# Fitting a nanobody to a helix and its neighbouring strands

How can one binder satisfy a surface that mixes oily side chains with both kinds of charge? This site on a glyoxalase-like protein from Betaproteobacteria includes a helix that displays tryptophan and methionine beside an aspartate, and nearby strands rich in polar groups. Covering nonpolar atoms is generally favourable, while taking water away from a charge has a cost unless a partner replaces it.

All structures and binding outcomes here come from computation, and none is an experimental observation.

Target sequence: MHVEADHLVLACRDLDSGSSWLAQRLGAEPVEGGQHAFMGTHNRLLQISSPSHARTYLELIAIDPDAPAPARPRWFGLDDPALQARLVDGPELVAWAGRSPQIDMHRWGLITIGLQPGTTLSAERKVPGMVTPLRWQIVLRDDGATLLGGAVPVLIQWMAGHPCDRLPASPVTLQRLAVRGLPPRARDVMRLRGVQGDDAADAPALSATFVTPLGEVVLRSAA

Starting nanobody: EVQLVESGGGLVQPGGSLTLSCAASGSSFIFYVMAWYRQAPGKKRELVAGISNDGDKIYMDSVKGRFTISRDNAKNSVYLQMNSLRAEDTAVYYCAARDPSRRTPKTYWGQGTLVTVSS

Folding the sequences together gives this model.
Amino acid sequence: MHVEADHLVLACRDLDSGSSWLAQRLGAEPVEGGQHAFMGTHNRLLQISSPSHARTYLELIAIDPDAPAPARPRWFGLDDPALQARLVDGPELVAWAGRSPQIDMHRWGLITIGLQPGTTLSAERKVPGMVTPLRWQIVLRDDGATLLGGAVPVLIQWMAGHPCDRLPASPVTLQRLAVRGLPPRARDVMRLRGVQGDDAADAPALSATFVTPLGEVVLRSAA
Amino acid sequence: EVQLVESGGGLVQPGGSLTLSCAASGSSFIFYVMAWYRQAPGKKRELVAGISNDGDKIYMDSVKGRFTISRDNAKNSVYLQMNSLRAEDTAVYYCAARDPSRRTPKTYWGQGTLVTVSS
């Protein structure tokens, strides 16, 4: 029972500027995603699957200016003024989602080692042209914060469908995901697979390496 | 639609042992993940141990090595064997169930069973 990378969360000021930035950096544009009315966010998605990271995508996410303010702090720390100020200068990797086959057991595992990953919520989204909607469960903190600068994944379990089943092929693939400061016990309770440690003093909490048409590219969280 | 009934609580001396049982009814137990929680007076309810439908187990640090969670799918039951009990283990113990297939995640709770560790 392993946690592995499901998707990377790249925050941006707005989806149009973020998409242009991705085209310039990765040589590919993300495709239309969806709206998260519950969180007042919207996204665009890019397939990044590789032989070493199956069914993995990049989520470009922003506060949705057309949505009412949510009843709770937005996920991924998107309401943090320091983050929003940095996003003026470009997108930033803020989190990763860890795919779990048994989300309650991995959530309980993190709790037993003293972390507070939050509570399990359910979501679904209809997909045009499909009979069944996408359905998932996700563990979110009430304060919207990530744990350990995003080194601890946001746990997700897909109940029906997966975005990679519909995302077009992409010339961009994930080569490596590295995290700094993830406790060995957290890796153990998640039986973490395919995610490396990087405990250099100046390493970012998250670092993702992509193979792209423009060469090898690294995206990272704030220093 | 899951009903959970705990039993096995009582008064025990420090260093003693108890076995808690939780019987589930009205559902397909084999698919559930099950847990024991406890709540001491004036404290928040805390996770003690959990067990997956496949039998994988997790424990809070303070009970690891002393407590054993197990399940019997034929009897729709989950158990907590508590050994080497300490005064700090005094609490109401609750059985909890989650159906991982449900659209809306929900935790089902039993009524609780009191464990008192006192000399």

Residues are numbered sequentially along each chain, without an antibody numbering scheme. Each mutant is made from and compared with the reference, meaning the best design so far.

In the starting design, binder Val33, Ala35, Leu47 and Ile58 gather around target Trp108, to which binder Tyr37 makes a hydrogen bond. Binder Asp61 forms a salt bridge with target Arg185. Among the nanobody's variable loops, CDR2 lies by the helix and CDR3 reaches both helix and strands.

## The helix face

### What happens with Ser52Trp in the binder's CDR2?

Result: Predicted affinity decreases sharply, and the starting design remains the reference. Ser52 rests against target Met105, whereas the mutant cannot be placed reliably on the target. Tryptophan often pairs well with methionine, but its double ring probably needs more room than this position offers.

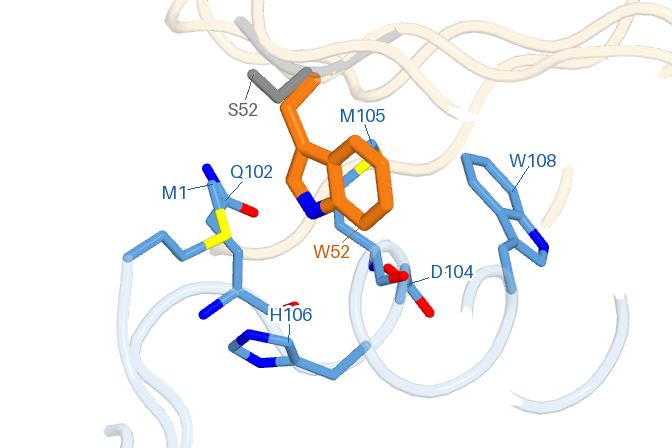
Ser52Trp, with the old side chain gray, the new one orange and target residues blue, including Asp104, Met105 and Trp108. Throughout, dashed lines are the polar contacts of just the one model drawn; the description keeps to bonds found in a majority of the models.

### How does Arg98Ala in CDR3 fare?

Result: This mutant comes out far behind in the prediction. Binder Arg98 lies against target Asp104 and forms a salt bridge with it. Alanine has neither the reach nor the positive charge for that pairing, which plausibly explains why no dependable binding arrangement emerges.

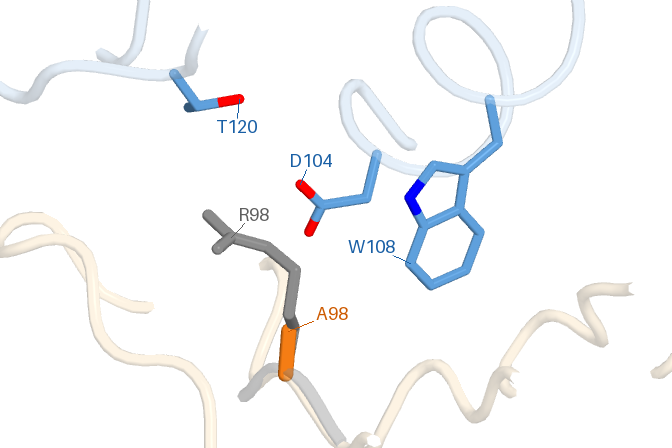
Arg98Ala with target Asp104, Trp108 and Thr120.

### What do Ile58Tyr in CDR2 and Pro100Ser in CDR3 do together?

Result: The pair is predicted to impair binding severely. Binder Ile58 fits against target Met105 and Trp108, while binder Pro100 only grazes target Gln137 and Met159. The mutant's placement is uncertain. Tyrosine might crowd the helix and serine might loosen the loop, but their effects cannot be separated.

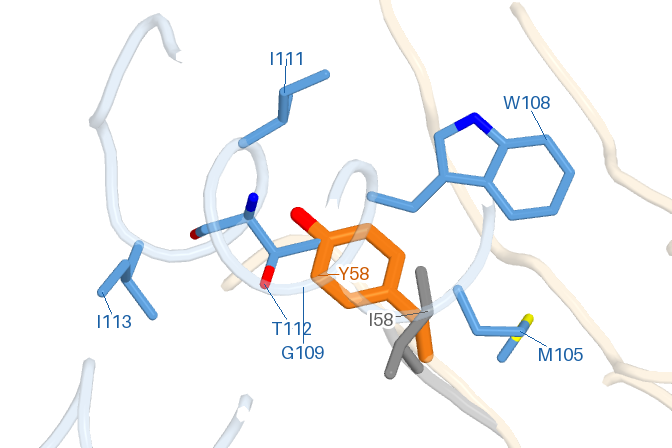
Ile58Tyr with target residues including Met105, Trp108 and Thr112.

### What follows from combining Ile58Met with Arg98Leu?

Result: Predicted affinity falls steeply, and no trustworthy complex emerges. Methionine keeps the binder nonpolar opposite target Met105 and Trp108, though it is more flexible than isoleucine. Leucine cannot form the salt bridge to target Asp104. Given Arg98Ala, that loss could be enough, so methionine's own effect stays unknown.

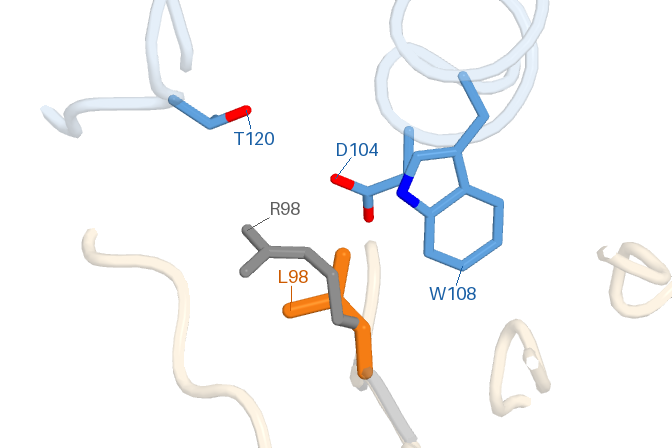
Arg98Leu with target Asp104, Trp108 and Thr120.

### How does the binder respond to Ala35Gly in CDR1 plus Asn53Asp in CDR2?

Result: It comes out behind in the prediction, so neither substitution is kept. Binder Ala35 touches target Trp108, and binder Asn53 hydrogen-bonds to target Gln102. The mutant sits differently, with neither new residue in stable contact. Glycine removes a methyl group, and aspartate replaces a hydrogen-bond donor with a negative charge; either could contribute.

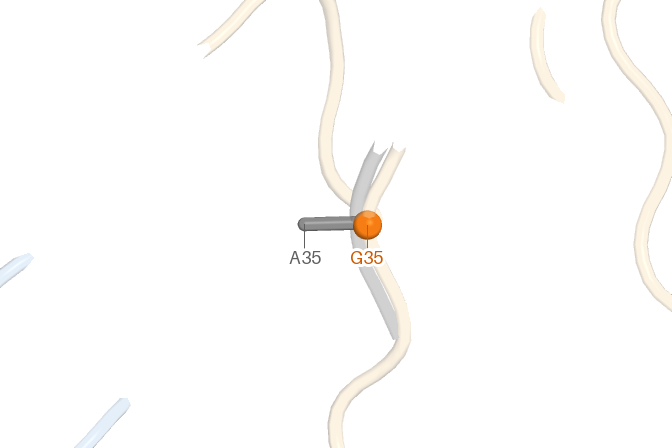
Ala35Gly, with the earlier binder superimposed on the mutant.

## CDR3 at the strands, with positions in CDR2

### What is the effect of Lys57Thr in CDR2 with Pro105Val in CDR3?

Result: Predicted affinity increases, and this mutant becomes the reference. Binder position 57 only brushes target Met105, before and after. Valine at binder position 105 covers the same target residues as proline: Thr120, Leu121, Ser122 and Gln137.

These unchanged contacts do not explain the gain. Valine may suit an extended backbone better, or losing lysine's charge may help, but neither substitution can take the credit alone.

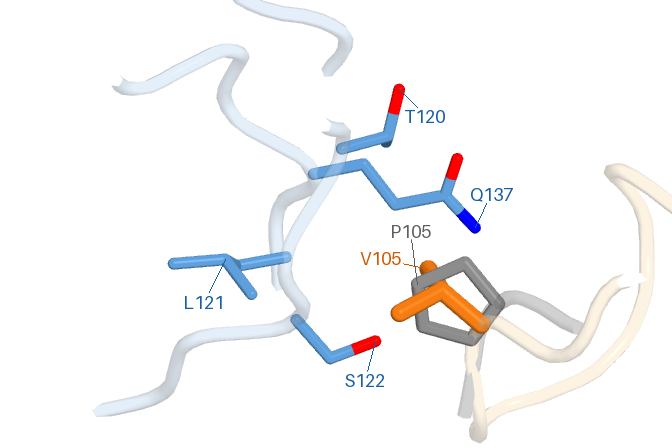
Pro105Val with target Thr120, Leu121, Ser122 and Gln137.

### What if Arg103Ser accompanies the reversal Val105Pro?

Result: The prediction puts this mutant far behind the reference. Binder Arg103 makes a backbone hydrogen bond to target Ser122 and a salt bridge to target Glu124, while lying against the similarly charged target Arg135. In the mutant, neither Ser103 nor Pro105 holds a lasting contact. Proline does reach the strands in the starting design, so shortening residue 103 may contribute, although this pair does not isolate it.

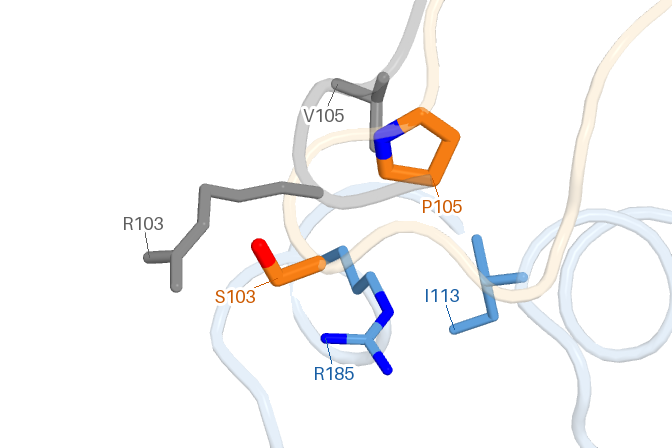
Val105Pro and Arg103Ser, with the earlier binder superimposed on the mutant and target Ile113 and Arg185 drawn.

### Where do Ile51Trp in CDR2 and Val105Asn in CDR3 lead?

Result: Together they are predicted to impair binding greatly. Binder Ile51 has only marginal contact with target Met105 and Trp108, and binder Val105 sits against the strands. The mutant has no well-defined position on the target. Tryptophan could disturb the nanobody's own packing, while asparagine puts a polar amide where valine offers a nonpolar surface.

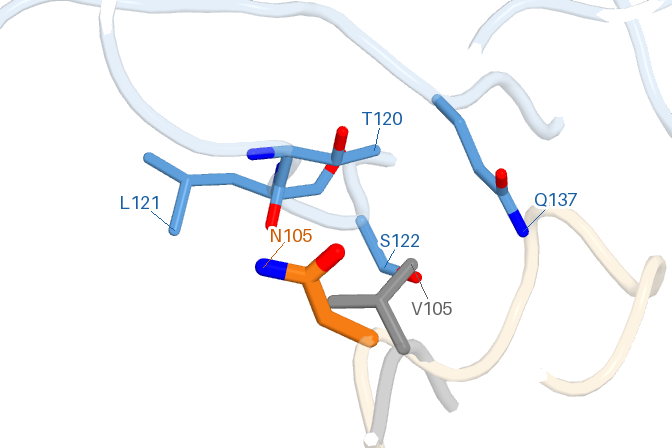
Val105Asn with target Thr120, Leu121, Ser122 and Gln137.

## Opposite target Asp104

### How do Asp56Ser in CDR2 and Arg98Lys perform as a pair?

Result: Predicted affinity decreases markedly. Binder Asp56 only skims target Met1 and Met105 in the reference, whereas binder Arg98 forms the salt bridge to target Asp104. Although lysine preserves the positive charge, no reliable complex is found. This mutant alone cannot show which substitution is responsible.

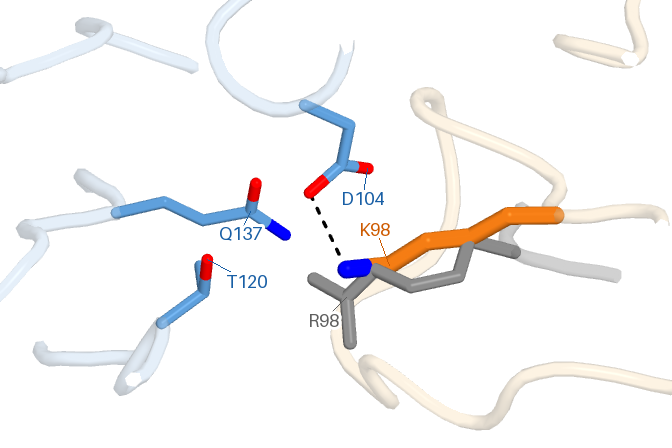
Arg98Lys with target Asp104, Thr120 and Gln137.

### What does Arg98Lys do by itself?

Result: It too comes out far behind in the prediction. The salt bridge to target Asp104 disappears, and the lysine lies against target Thr112 instead. Positive charge alone therefore seems insufficient. Arginine reaches farther, and its flat guanidinium group can engage a carboxylate in ways that lysine's amino group cannot.

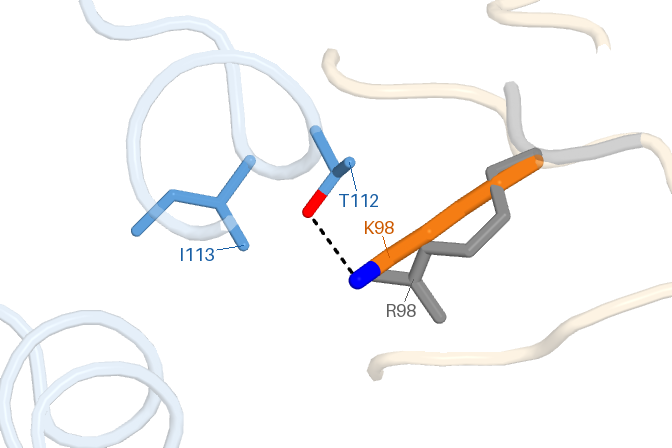
Arg98Lys, with the earlier binder superimposed on the mutant and target Thr112 and Ile113 drawn.

### What happens with Arg98Ser?

Result: Serine is predicted to impair binding heavily, and the reference keeps Arg98. In place of the complex with its salt bridge to target Asp104, there is no convincing bound arrangement. A hydroxyl can hydrogen-bond to aspartate, but serine is uncharged and probably too short to span this gap.

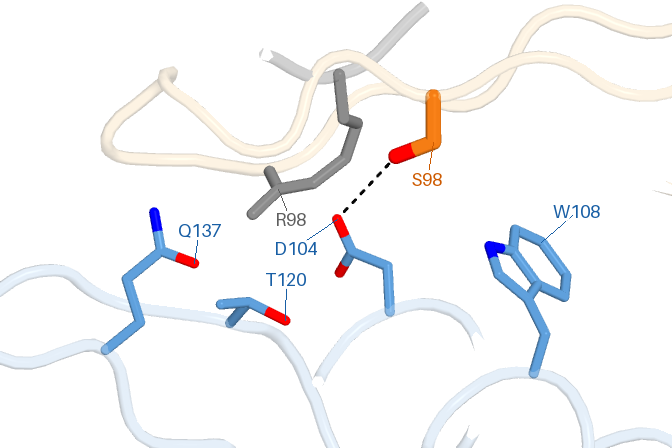
Arg98Ser with target Asp104, Trp108, Thr120 and Gln137.

## Along the strands and around target Trp108

### How does Arg103Leu in CDR3 fare?

Result: It is predicted to improve binding and joins Thr57 and Val105 in the reference. Binder residue 103 gives up its salt bridge to target Glu124 and its backbone hydrogen bond to target Ser122. Leucine instead nestles against target Ser122, Arg135, Trp136 and Met159, with a backbone hydrogen bond to target Gln137. Binder Arg102 also regains the backbone hydrogen bond to target Gln137 seen in the starting design.

Leucine probably relieves repulsion from target Arg135 while supplying nonpolar bulk. Serine also removes the charge but lacks that bulk, which fits the poor outcome of the earlier double mutant.

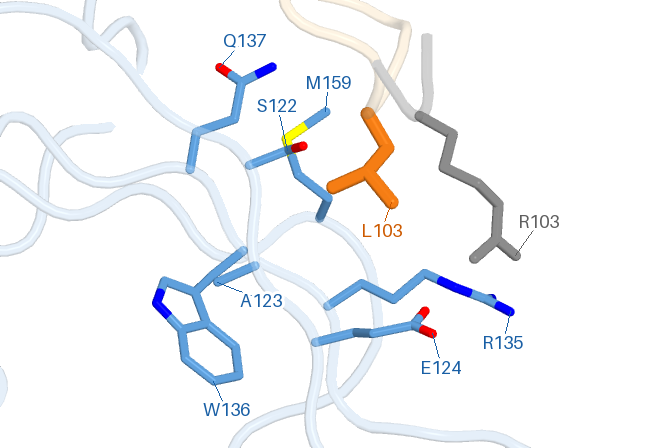
Arg103Leu with target residues including Ser122, Glu124, Arg135, Trp136, Gln137 and Met159.

### What is the effect of Gly50Leu in CDR2?

Result: A large decrease in predicted affinity follows. Binder Gly50 lies just within reach of target Met105 and Trp108, and the leucine mutant cannot be positioned with any certainty. These neighbours suit leucine chemically, so the likely problem is a lack of space for its side chain.

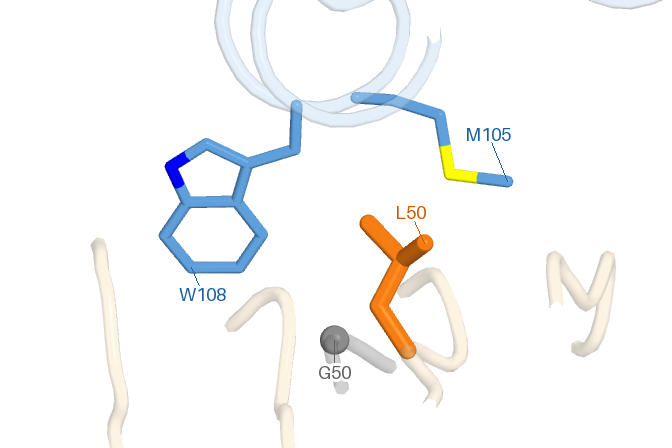
Gly50Leu with target Met105 and Trp108.

### What do Ala35Ile and Arg98Asn do together?

Result: The mutant trails far behind in the prediction, with no credible complex. Isoleucine adds bulk where binder Ala35 meets target Trp108, and the shorter, neutral asparagine cannot replace the salt bridge to target Asp104. Other replacements of binder Arg98 are very costly alone, so this says little about isoleucine itself.

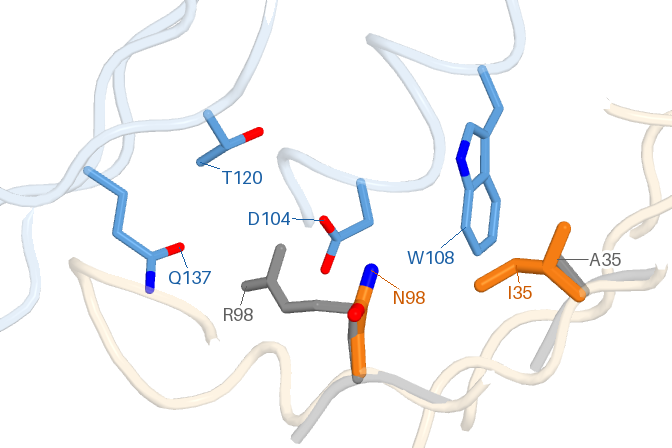
Arg98Asn and Ala35Ile with target Asp104, Trp108, Thr120 and Gln137.

### How does the binder respond to Val105Gly?

Result: Glycine is predicted to impair binding strongly, so valine stays. Valine lies against target Thr120, Leu121, Ser122 and Gln137, while glycine makes only glancing contact with Ser122 and Gln137. Binder Leu103 also loses its contact with target Ser122 and its backbone hydrogen bond to target Gln137. This suggests that residue 105 both covers the strands and steadies the neighbouring loop.

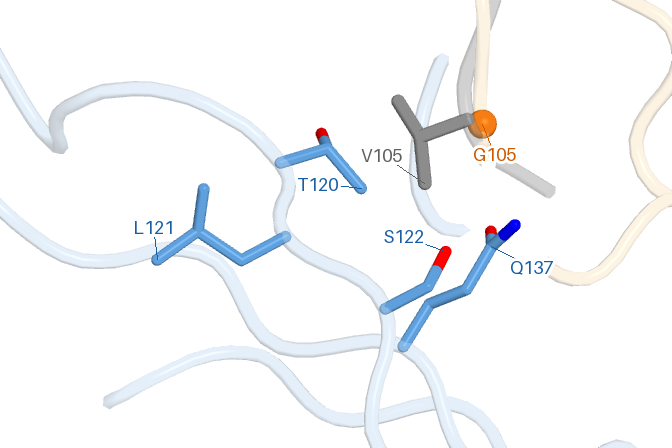
Val105Gly with target Thr120, Leu121, Ser122 and Gln137.

## The whole interface

The best design overall carries Lys57Thr, Arg103Leu and Pro105Val. It comes out far ahead of the starting design in the prediction, and its interface is modelled with confidence.

Final nanobody: EVQLVESGGGLVQPGGSLTLSCAASGSSFIFYVMAWYRQAPGKKRELVAGISNDGDTIYMDSVKGRFTISRDNAKNSVYLQMNSLRAEDTAVYYCAARDPSRLTVKTYWGQGTLVTVSS

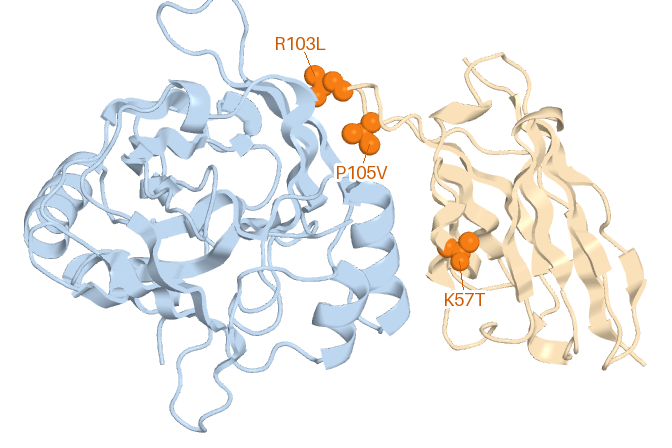
The final complex, with the target pale blue, the binder pale orange and the side chains that differ from the start as orange spheres.

At the helix, the predictions favor arginine at binder position 98, facing target Asp104; even lysine does not stand in for it. They also favor keeping binder Val33, Ala35, Leu47 and Ile58 as a nonpolar surround for target Trp108. Binder Tyr37, Asn53 and Asp61 supply polar links, and binder Met60 meets target Ile111 and Thr112, although none of these is tested alone.

At the strands, the favored binder has a sizeable nonpolar side chain, leucine, at position 103 and a compact one, valine, at position 105, which arrives together with Thr57. The predictions argue against bulky residues at binder positions 50 and 52, glycine at 105, and a positive charge at 103 where leucine can instead lie against target Arg135.